Antibody edits against a bacterial SH3 domain protein

The target is an SH3 domain-containing protein from Actinomycetes, possibly one domain of a longer chain. Its site combines strands and loops bearing aromatic, aliphatic and charged side chains.

Target sequence: MRALAAKLTLATVSVALLGGPAHAQVGRDAAGVPGRFVADTEIVAAPGGAVVGMGRNGQRVTINCQAADRNWWHLNAPEAAGWVWQPGQVLREYGTPEPRIC

Starting antibody Fv: VH: EVQLVQSGAEVKKPGESLKISCKGSGYTIRDLSVGWVRQMPGKGLEWMGIIDVSFGITRYSPSFQGQVTISADKSITTAYLQWSSLKASDTAMYYCARFANLGYGQAPDLWGQGTLVTVSS VL: DIVMTQTPLSSPVTLGQPASISCRSSQSFDDPFYLLLISWLQQRPGQPPRLLIYELSKRYSGVPDRFSGSGAGTDFTLKISRVEAEDVGVYYCMQKLRGTITFGGGTKVEIK

Folding the sequences together gives this model.
């Protein structure tokens, strides 16, 4: 695990999430908000953008941050990291704070 | 104050096209999600679909997929519901609703006044 | 698809008396997390619907405390502790599981 992580740190796997420096911070080093999909949901590279994966109803996720409109959440899901149109698609777990603005 | 204002009542014949609108007031509701609901005369509410006005991304109820087109023009904060060929069974009241962030999710906390569509020979 | 079945269809009530409206879903909401997806709407005569209760039991802004929501599993209830004249209308339960909204068939509350 350590050797693998050090190797990927040089290339940084999270580069695919980048829309800038804020994209590089999405993930595990920014305390995320736990949540779950409540519908099968396309995960996209950017709001309105290309599909990069699927979230499945009931899957747990880490919500990293949300767009200023509060309709689009950036999250880490088992199959991909990316953006979801959260109305009716994903809820944060009970007792958790609203995700921060990216 | 935020409002959803729908276009006026329509009287149409079968086979005609129609596009009705739901306009949000000002910049305060830009980037919102707008849902459409049908209520046939004397009947209950039926979910039709929802649109993210900012990106034009839609999700339809299975019952309405392919039956109507939901679209938006974000420059004027307006959502649309459209038929290419009306049927008499499309006679109904049509409501739009905003889905606002409430608690842990979103809920339809603001409703338009409704648009009555009558389709008859 | 989740079917929401409401009873009664009509509830004539004497002013000041309680009313109880039931909604049953075709799928269980046993995990407490999914109860966040249950809402109630009110539609007064000649008016659009309005949000009454969200997240099972939370009153929307401006809704009097005589309205309360509860439930578990497949059974959900809206109660009006003392019906007032302004409470006349049709009440709908609403669920949002699996990204698709489904309404109950409606319950008409009227003064007898």

HC and LC mark the antibody's heavy and light chains, each numbered sequentially; residues without a chain label belong to the target. All structures and outcomes here are computed, and none comes from an experiment. Each trial edits the template, the best design so far.

Problem 1. HC Ile57 rests against Gly48 and Trp85, while LC Gly99 only grazes the target. What follows from HC I57N with LC G99W?

Solution. Predicted affinity increases, and this becomes the template. HC Asn57 lies against Trp72 and Trp85, and LC Trp99 forms backbone hydrogen bonds with Pro87 and Gln89. Either edit could be responsible.

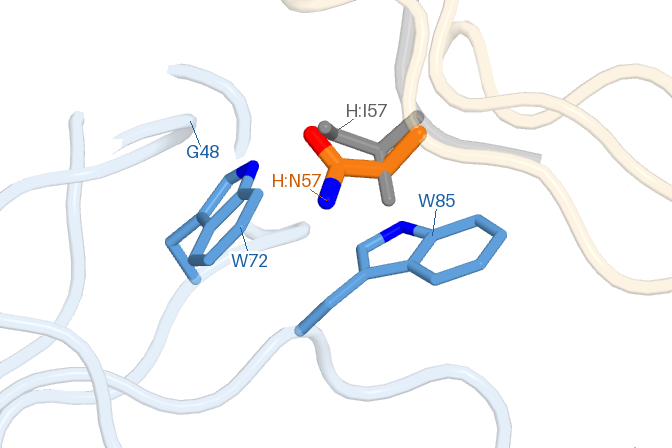
HC I57N near Gly48, Trp72 and Trp85, with the old side chain gray, the new orange and target residues blue. Dashes in these pictures mark polar contacts in a single prediction; the text counts only contacts that most of the models share.

Problem 2. HC Asn57 touches Trp72 and Trp85, LC Tyr34 hydrogen-bonds to Arg36, and LC Lys96 to the Pro87 backbone. How does HC N57P with LC Y34F/K96V fare?

Solution. Predicted affinity is about unchanged, so the template stays. HC Pro57 keeps both tryptophan contacts. The two light-chain bonds disappear, perhaps offset by new ones elsewhere, including HC Ser33 to Trp85.

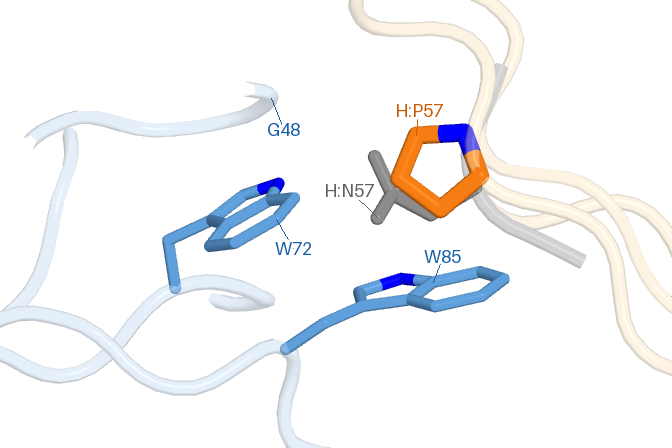
HC N57P beside Gly48, Trp72 and Trp85.

Problem 3. HC Asp52 hydrogen-bonds to Trp72, HC Arg59 lies against Trp85, and LC Phe33 meets Glu93 and Tyr94. What about HC D52F/R59H with LC F33Y?

Solution. This is expected to be a much weaker binder. It cannot be placed reliably on the target, so contacts offer no explanation.

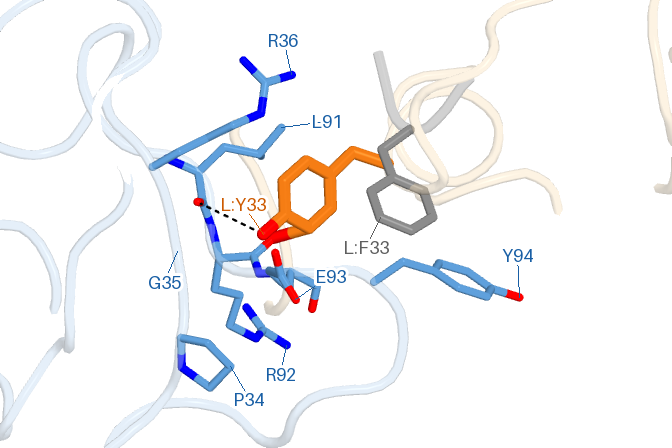
LC F33Y with Arg36, Leu91, Glu93 and Tyr94.

Problem 4. HC Gln106 touches Pro87, LC Phe33 meets Glu93 and Tyr94, and LC Trp99 bonds to Pro87 and Gln89. What does HC Q106T with LC F33L/W99G do?

Solution. Predicted affinity increases, and all three edits carry forward. HC Thr106 keeps Pro87, while LC Leu33 adds Arg36 and Leu91 to its partners. Leucine may fit this patch better than a flat ring, helping to outweigh the bonds lost with LC Trp99.

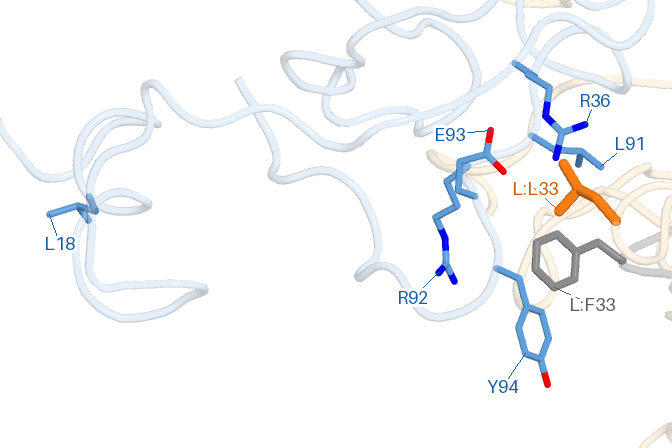
LC F33L among Arg36, Leu91, Glu93 and Tyr94.

Problem 5. HC Thr58 brushes Trp85, and LC Tyr34 leans on Val38. How does HC T58F with LC Y34F compare?

Solution. A weaker binder is expected. Both positions keep their contacts, leaving the cause unclear.

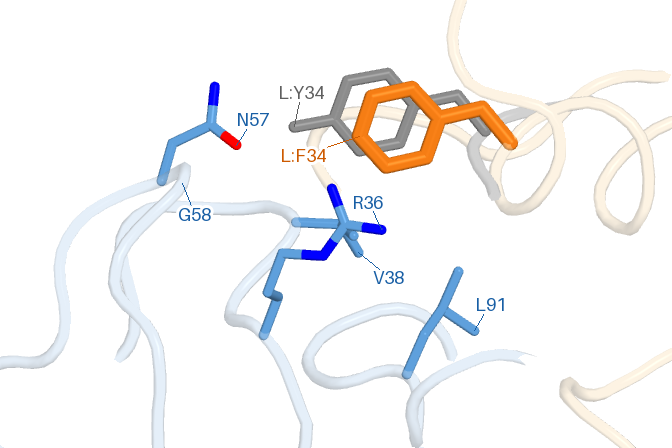
LC Y34F near Arg36, Val38 and Leu91.

Problem 6. HC Ile50 sits against Trp85 and Pro87, and LC Gly99 skims Val38, Ala39 and Gln89. What happens with HC I50Y and LC G99Y?

Solution. Predicted affinity decreases sharply. HC Tyr50 keeps both partners and LC Tyr99 makes little contact, but HC Ser33 and HC Arg59 lose hydrogen bonds. Since LC position 99 earlier accepted tryptophan, crowding by HC Tyr50 seems the likelier cause.

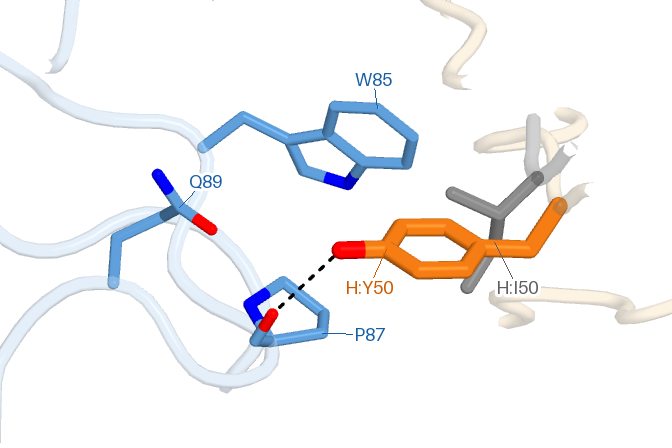
HC I50Y beside Trp85, Pro87 and Gln89.

Problem 7. HC Asp52 bonds to Trp72 and touches Trp85, close to the similarly charged Asp69. LC Arg98 pairs backbones with Val38. What results from HC D52Y with LC R98S?

Solution. The variant is expected to be a weaker binder. The antibody shifts: HC Tyr52 bonds to the Pro87 backbone, LC Ser98 adds a bond to the target's Asn57, and HC Ser33 loses its bonds to Asn71 and Trp85. That rearrangement may cost more than relieving charge repulsion gains.

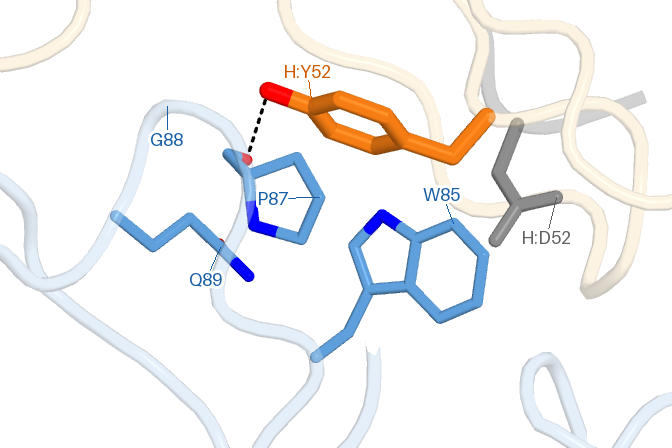
HC D52Y near Trp85 and Pro87, with the old binder overlaid on the new pose.

Problem 8. HC Ser33 bonds to Asn71 and Trp85, HC Phe55 covers Pro47, Gly48 and Trp72, and LC Leu33 meets Arg36, Leu91, Glu93 and Tyr94. What of HC S33F/F55L with LC L33P?

Solution. Predicted affinity decreases greatly, and no dependable complex emerges. Disturbing three contact points together may be too much, though none can be singled out.

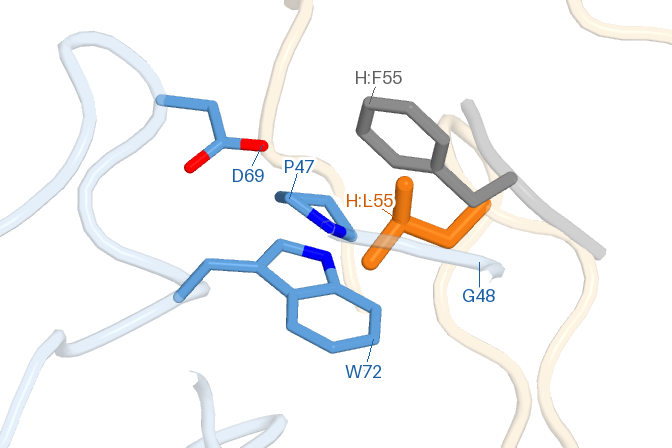
HC F55L overlaid on the template's pose, near Pro47, Gly48 and Trp72.

Problem 9. HC Asn101 touches Arg70 and bonds to its backbone, LC Lys96 grazes Gly88, and LC Arg98 pairs backbones with Val38. How does HC N101L with LC K96N/R98K fare?

Solution. It is expected to be a stronger binder and becomes the template. HC Leu101 bonds to Arg70 through its own backbone and also reaches Trp73 and Glu98, while both light-chain positions keep their contacts. Broader nonpolar packing plausibly helps, although no edit is isolated.

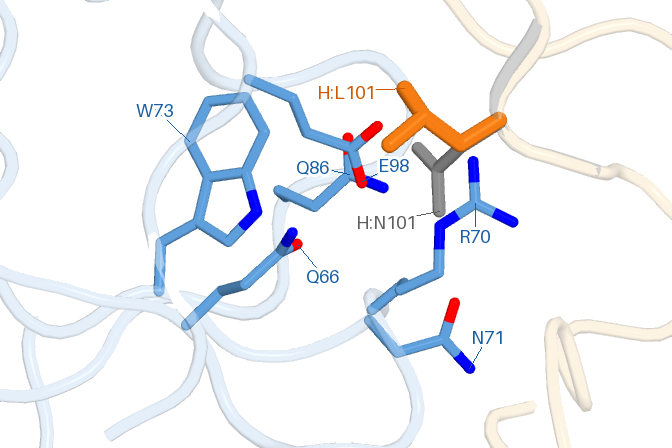
HC N101L among Arg70, Trp73 and Glu98.

Problem 10. HC Asp31 forms a salt bridge with Arg70 and a backbone bond with Asp69, LC Leu36 touches Tyr94, and LC Asn96 skims Gly88. What follows from HC D31Y with LC L36I/N96S?

Solution. Predicted affinity holds about level, and the template is retained. HC Tyr31 makes no lasting contact, LC Ile36 moves to Leu91, and LC Ser96 stays marginal. The salt bridge appears dispensable here.

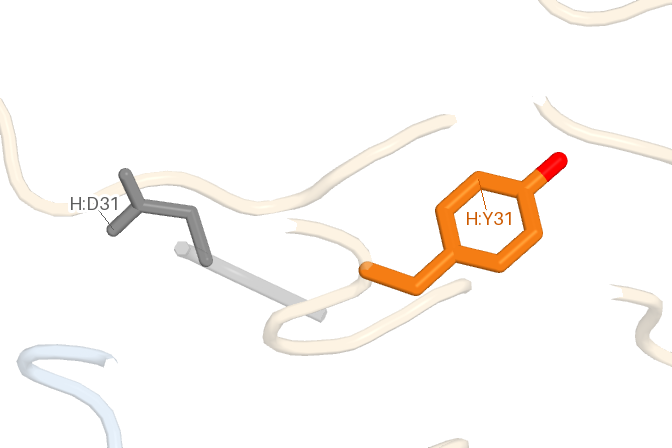
HC D31Y, with no target residue near enough to draw.

Problem 11. HC Asp52 and HC Asn57 both contact Trp72 and Trp85, and HC Thr106 touches Pro87. What does HC D52M/N57Q/T106R do?

Solution. A far weaker binder is expected. HC Met52 lacks the hydrogen bond to Trp72, and HC Gln57 leaves that ring. HC Arg106 bonds to Arg70, Asn71 and Gln86, but HC Leu101 loses Arg70, suggesting that the new bonds displace more useful contacts.

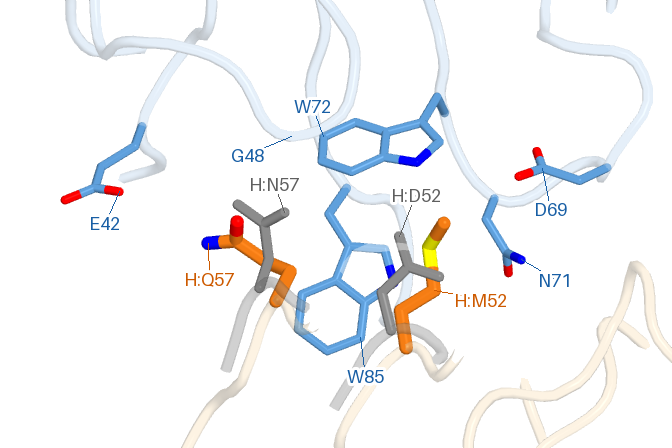
HC D52M/N57Q near Asn71, Trp72 and Trp85.

Problem 12. HC Ser33 hydrogen-bonds to Asn71 and Trp85, and HC Thr106 rests on Pro87. How does HC S33L/T106F compare?

Solution. Predicted affinity decreases steeply. HC Leu33 touches Trp85 and Pro87 but has no hydroxyl to form serine's bonds, and HC Phe106 meets Pro87 and Gly88. HC Arg59 loses its Pro87 bond, so added bulk may crowd this loop.

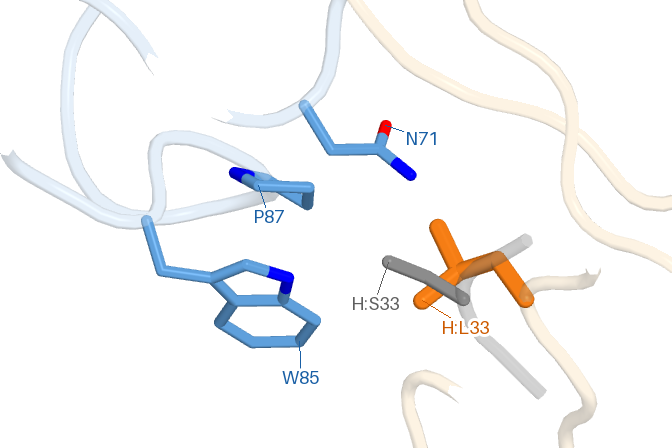
HC S33L beside Asn71, Trp85 and Pro87.

Problem 13. HC Leu101 contacts Arg70, Trp73 and Glu98, LC Leu33 spans Arg36, Leu91, Glu93 and Tyr94, and LC Asn96 brushes Gly88. What about HC L101Y with LC L33F/N96P?

Solution. This is expected to be a weaker binder. HC Tyr101 keeps those contacts and adds a bond to Arg92, and LC Pro96 stays marginal. LC Phe33 retains only Tyr94, a plausible cause that agrees with trial 4.

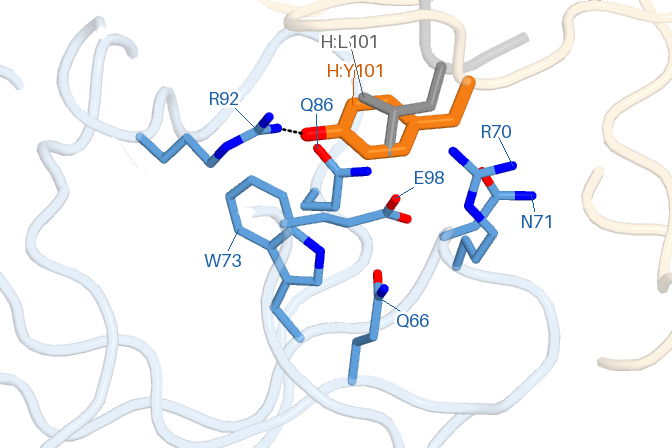
HC L101Y among Arg70, Trp73, Arg92 and Glu98.

Problem 14. HC Arg59 lies along Trp85 and Gln89 and bonds to Pro87, HC Leu101 meets Arg70, Trp73 and Glu98, and HC Thr106 touches Pro87. What results from HC R59F/L101D/T106V?

Solution. There is a large decrease in predicted affinity. HC Val106 keeps Pro87, but HC Phe59 scarcely reaches Trp85, and HC Asp101 trades leucine's packing for a bond to Gln86. Lost packing and a negative charge near Glu98 may both contribute.

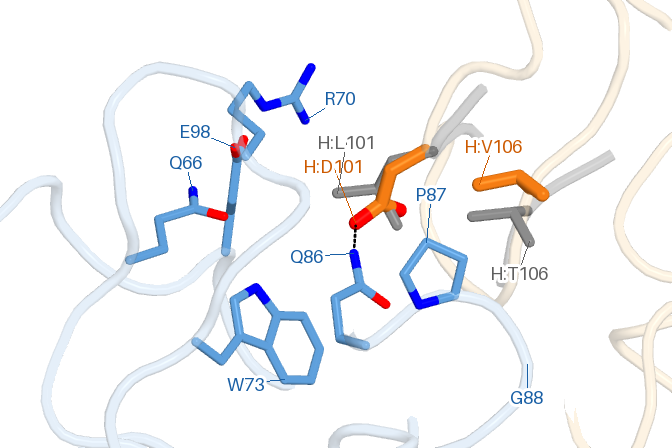
HC L101D/T106V near Arg70, Gln86, Pro87 and Glu98.

Problem 15. HC Phe55 covers Pro47, Gly48 and Trp72, and LC Leu33 contacts Arg36, Leu91, Glu93 and Tyr94. What happens with HC F55V and LC L33W?

Solution. Predicted affinity decreases. HC Val55 loses Gly48, while LC Trp33 keeps leucine's partners and adds Gly35. Valine may be too small for its patch, or tryptophan too bulky for its own.

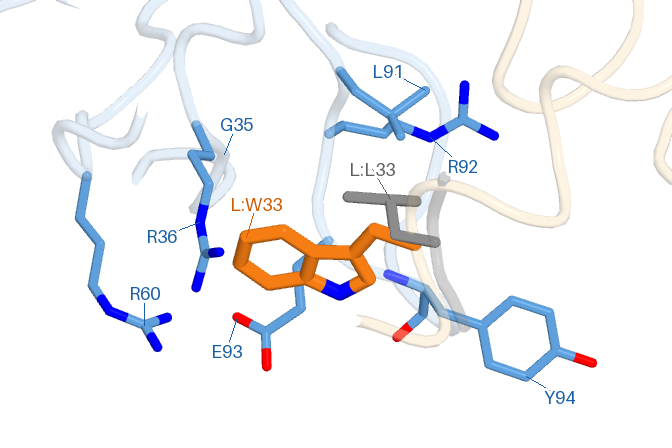
LC L33W with Gly35, Arg36, Leu91 and Tyr94.

Problem 16. HC Leu101 touches Arg70, Trp73 and Glu98, while HC Tyr104 lies against Arg92 and Tyr94 and bonds to the Gly95 backbone. How does HC L101V/Y104F fare?

Solution. A weaker binder is expected. HC Val101 reaches only Arg70, and HC Phe104 touches Arg92 through Gly95 without the hydrogen bond. Shorter reach, the missing hydroxyl or both could explain it.

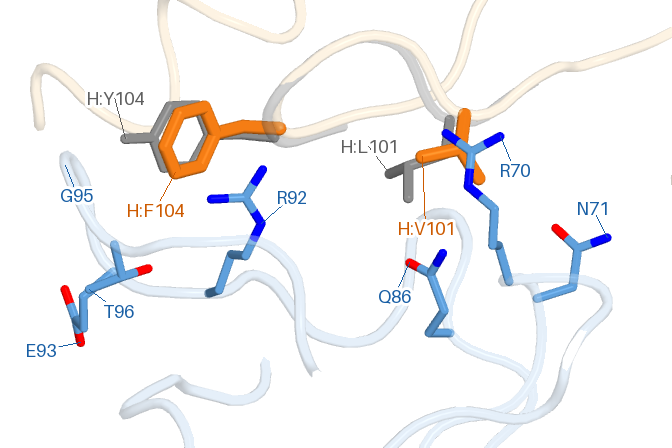
HC L101V/Y104F near Arg70, Arg92 and Gly95.

The best design is the template from trial 9, expected to be a much stronger binder than the start. It carries HC I57N/N101L/Q106T and LC F33L/K96N/R98K.

Final sequence: VH: EVQLVQSGAEVKKPGESLKISCKGSGYTIRDLSVGWVRQMPGKGLEWMGIIDVSFGNTRYSPSFQGQVTISADKSITTAYLQWSSLKASDTAMYYCARFALLGYGTAPDLWGQGTLVTVSS VL: DIVMTQTPLSSPVTLGQPASISCRSSQSFDDPLYLLLISWLQQRPGQPPRLLIYELSKRYSGVPDRFSGSGAGTDFTLKISRVEAEDVGVYYCMQNLKGTITFGGGTKVEIK

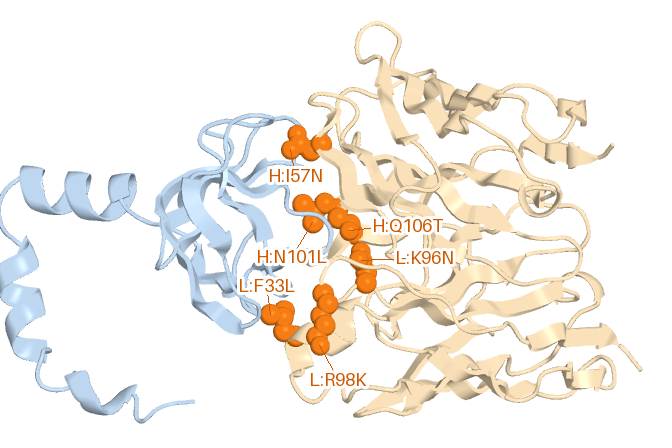
The final complex, with the target pale blue, the antibody pale orange and side chains that differ from the start as orange spheres.

Because edits came in groups, preferences at single positions remain inferences. Around Trp72 and Trp85, the predictions favor small hydrogen-bonding side chains, HC Ser33 and HC Asp52, surrounded by packing from HC Ile50, HC Phe55, HC Asn57 and HC Arg59. They favor leucine at HC position 101, reaching Arg70, Trp73 and Glu98, and at LC position 33, spanning Arg36, Leu91, Glu93 and Tyr94. HC Tyr104 offers a hydroxyl to Gly95, compact HC Thr106 suits Pro87, and LC position 98 holds Val38 through its backbone with every side chain tried.

The predictions disfavor added bulk at HC positions 33, 50, 52 and 106, shorter side chains at HC positions 55 and 101, replacing HC Arg59, and aromatic rings at LC position 33. An extra hydrogen bond is not enough to raise predicted affinity when it comes at the cost of this packing.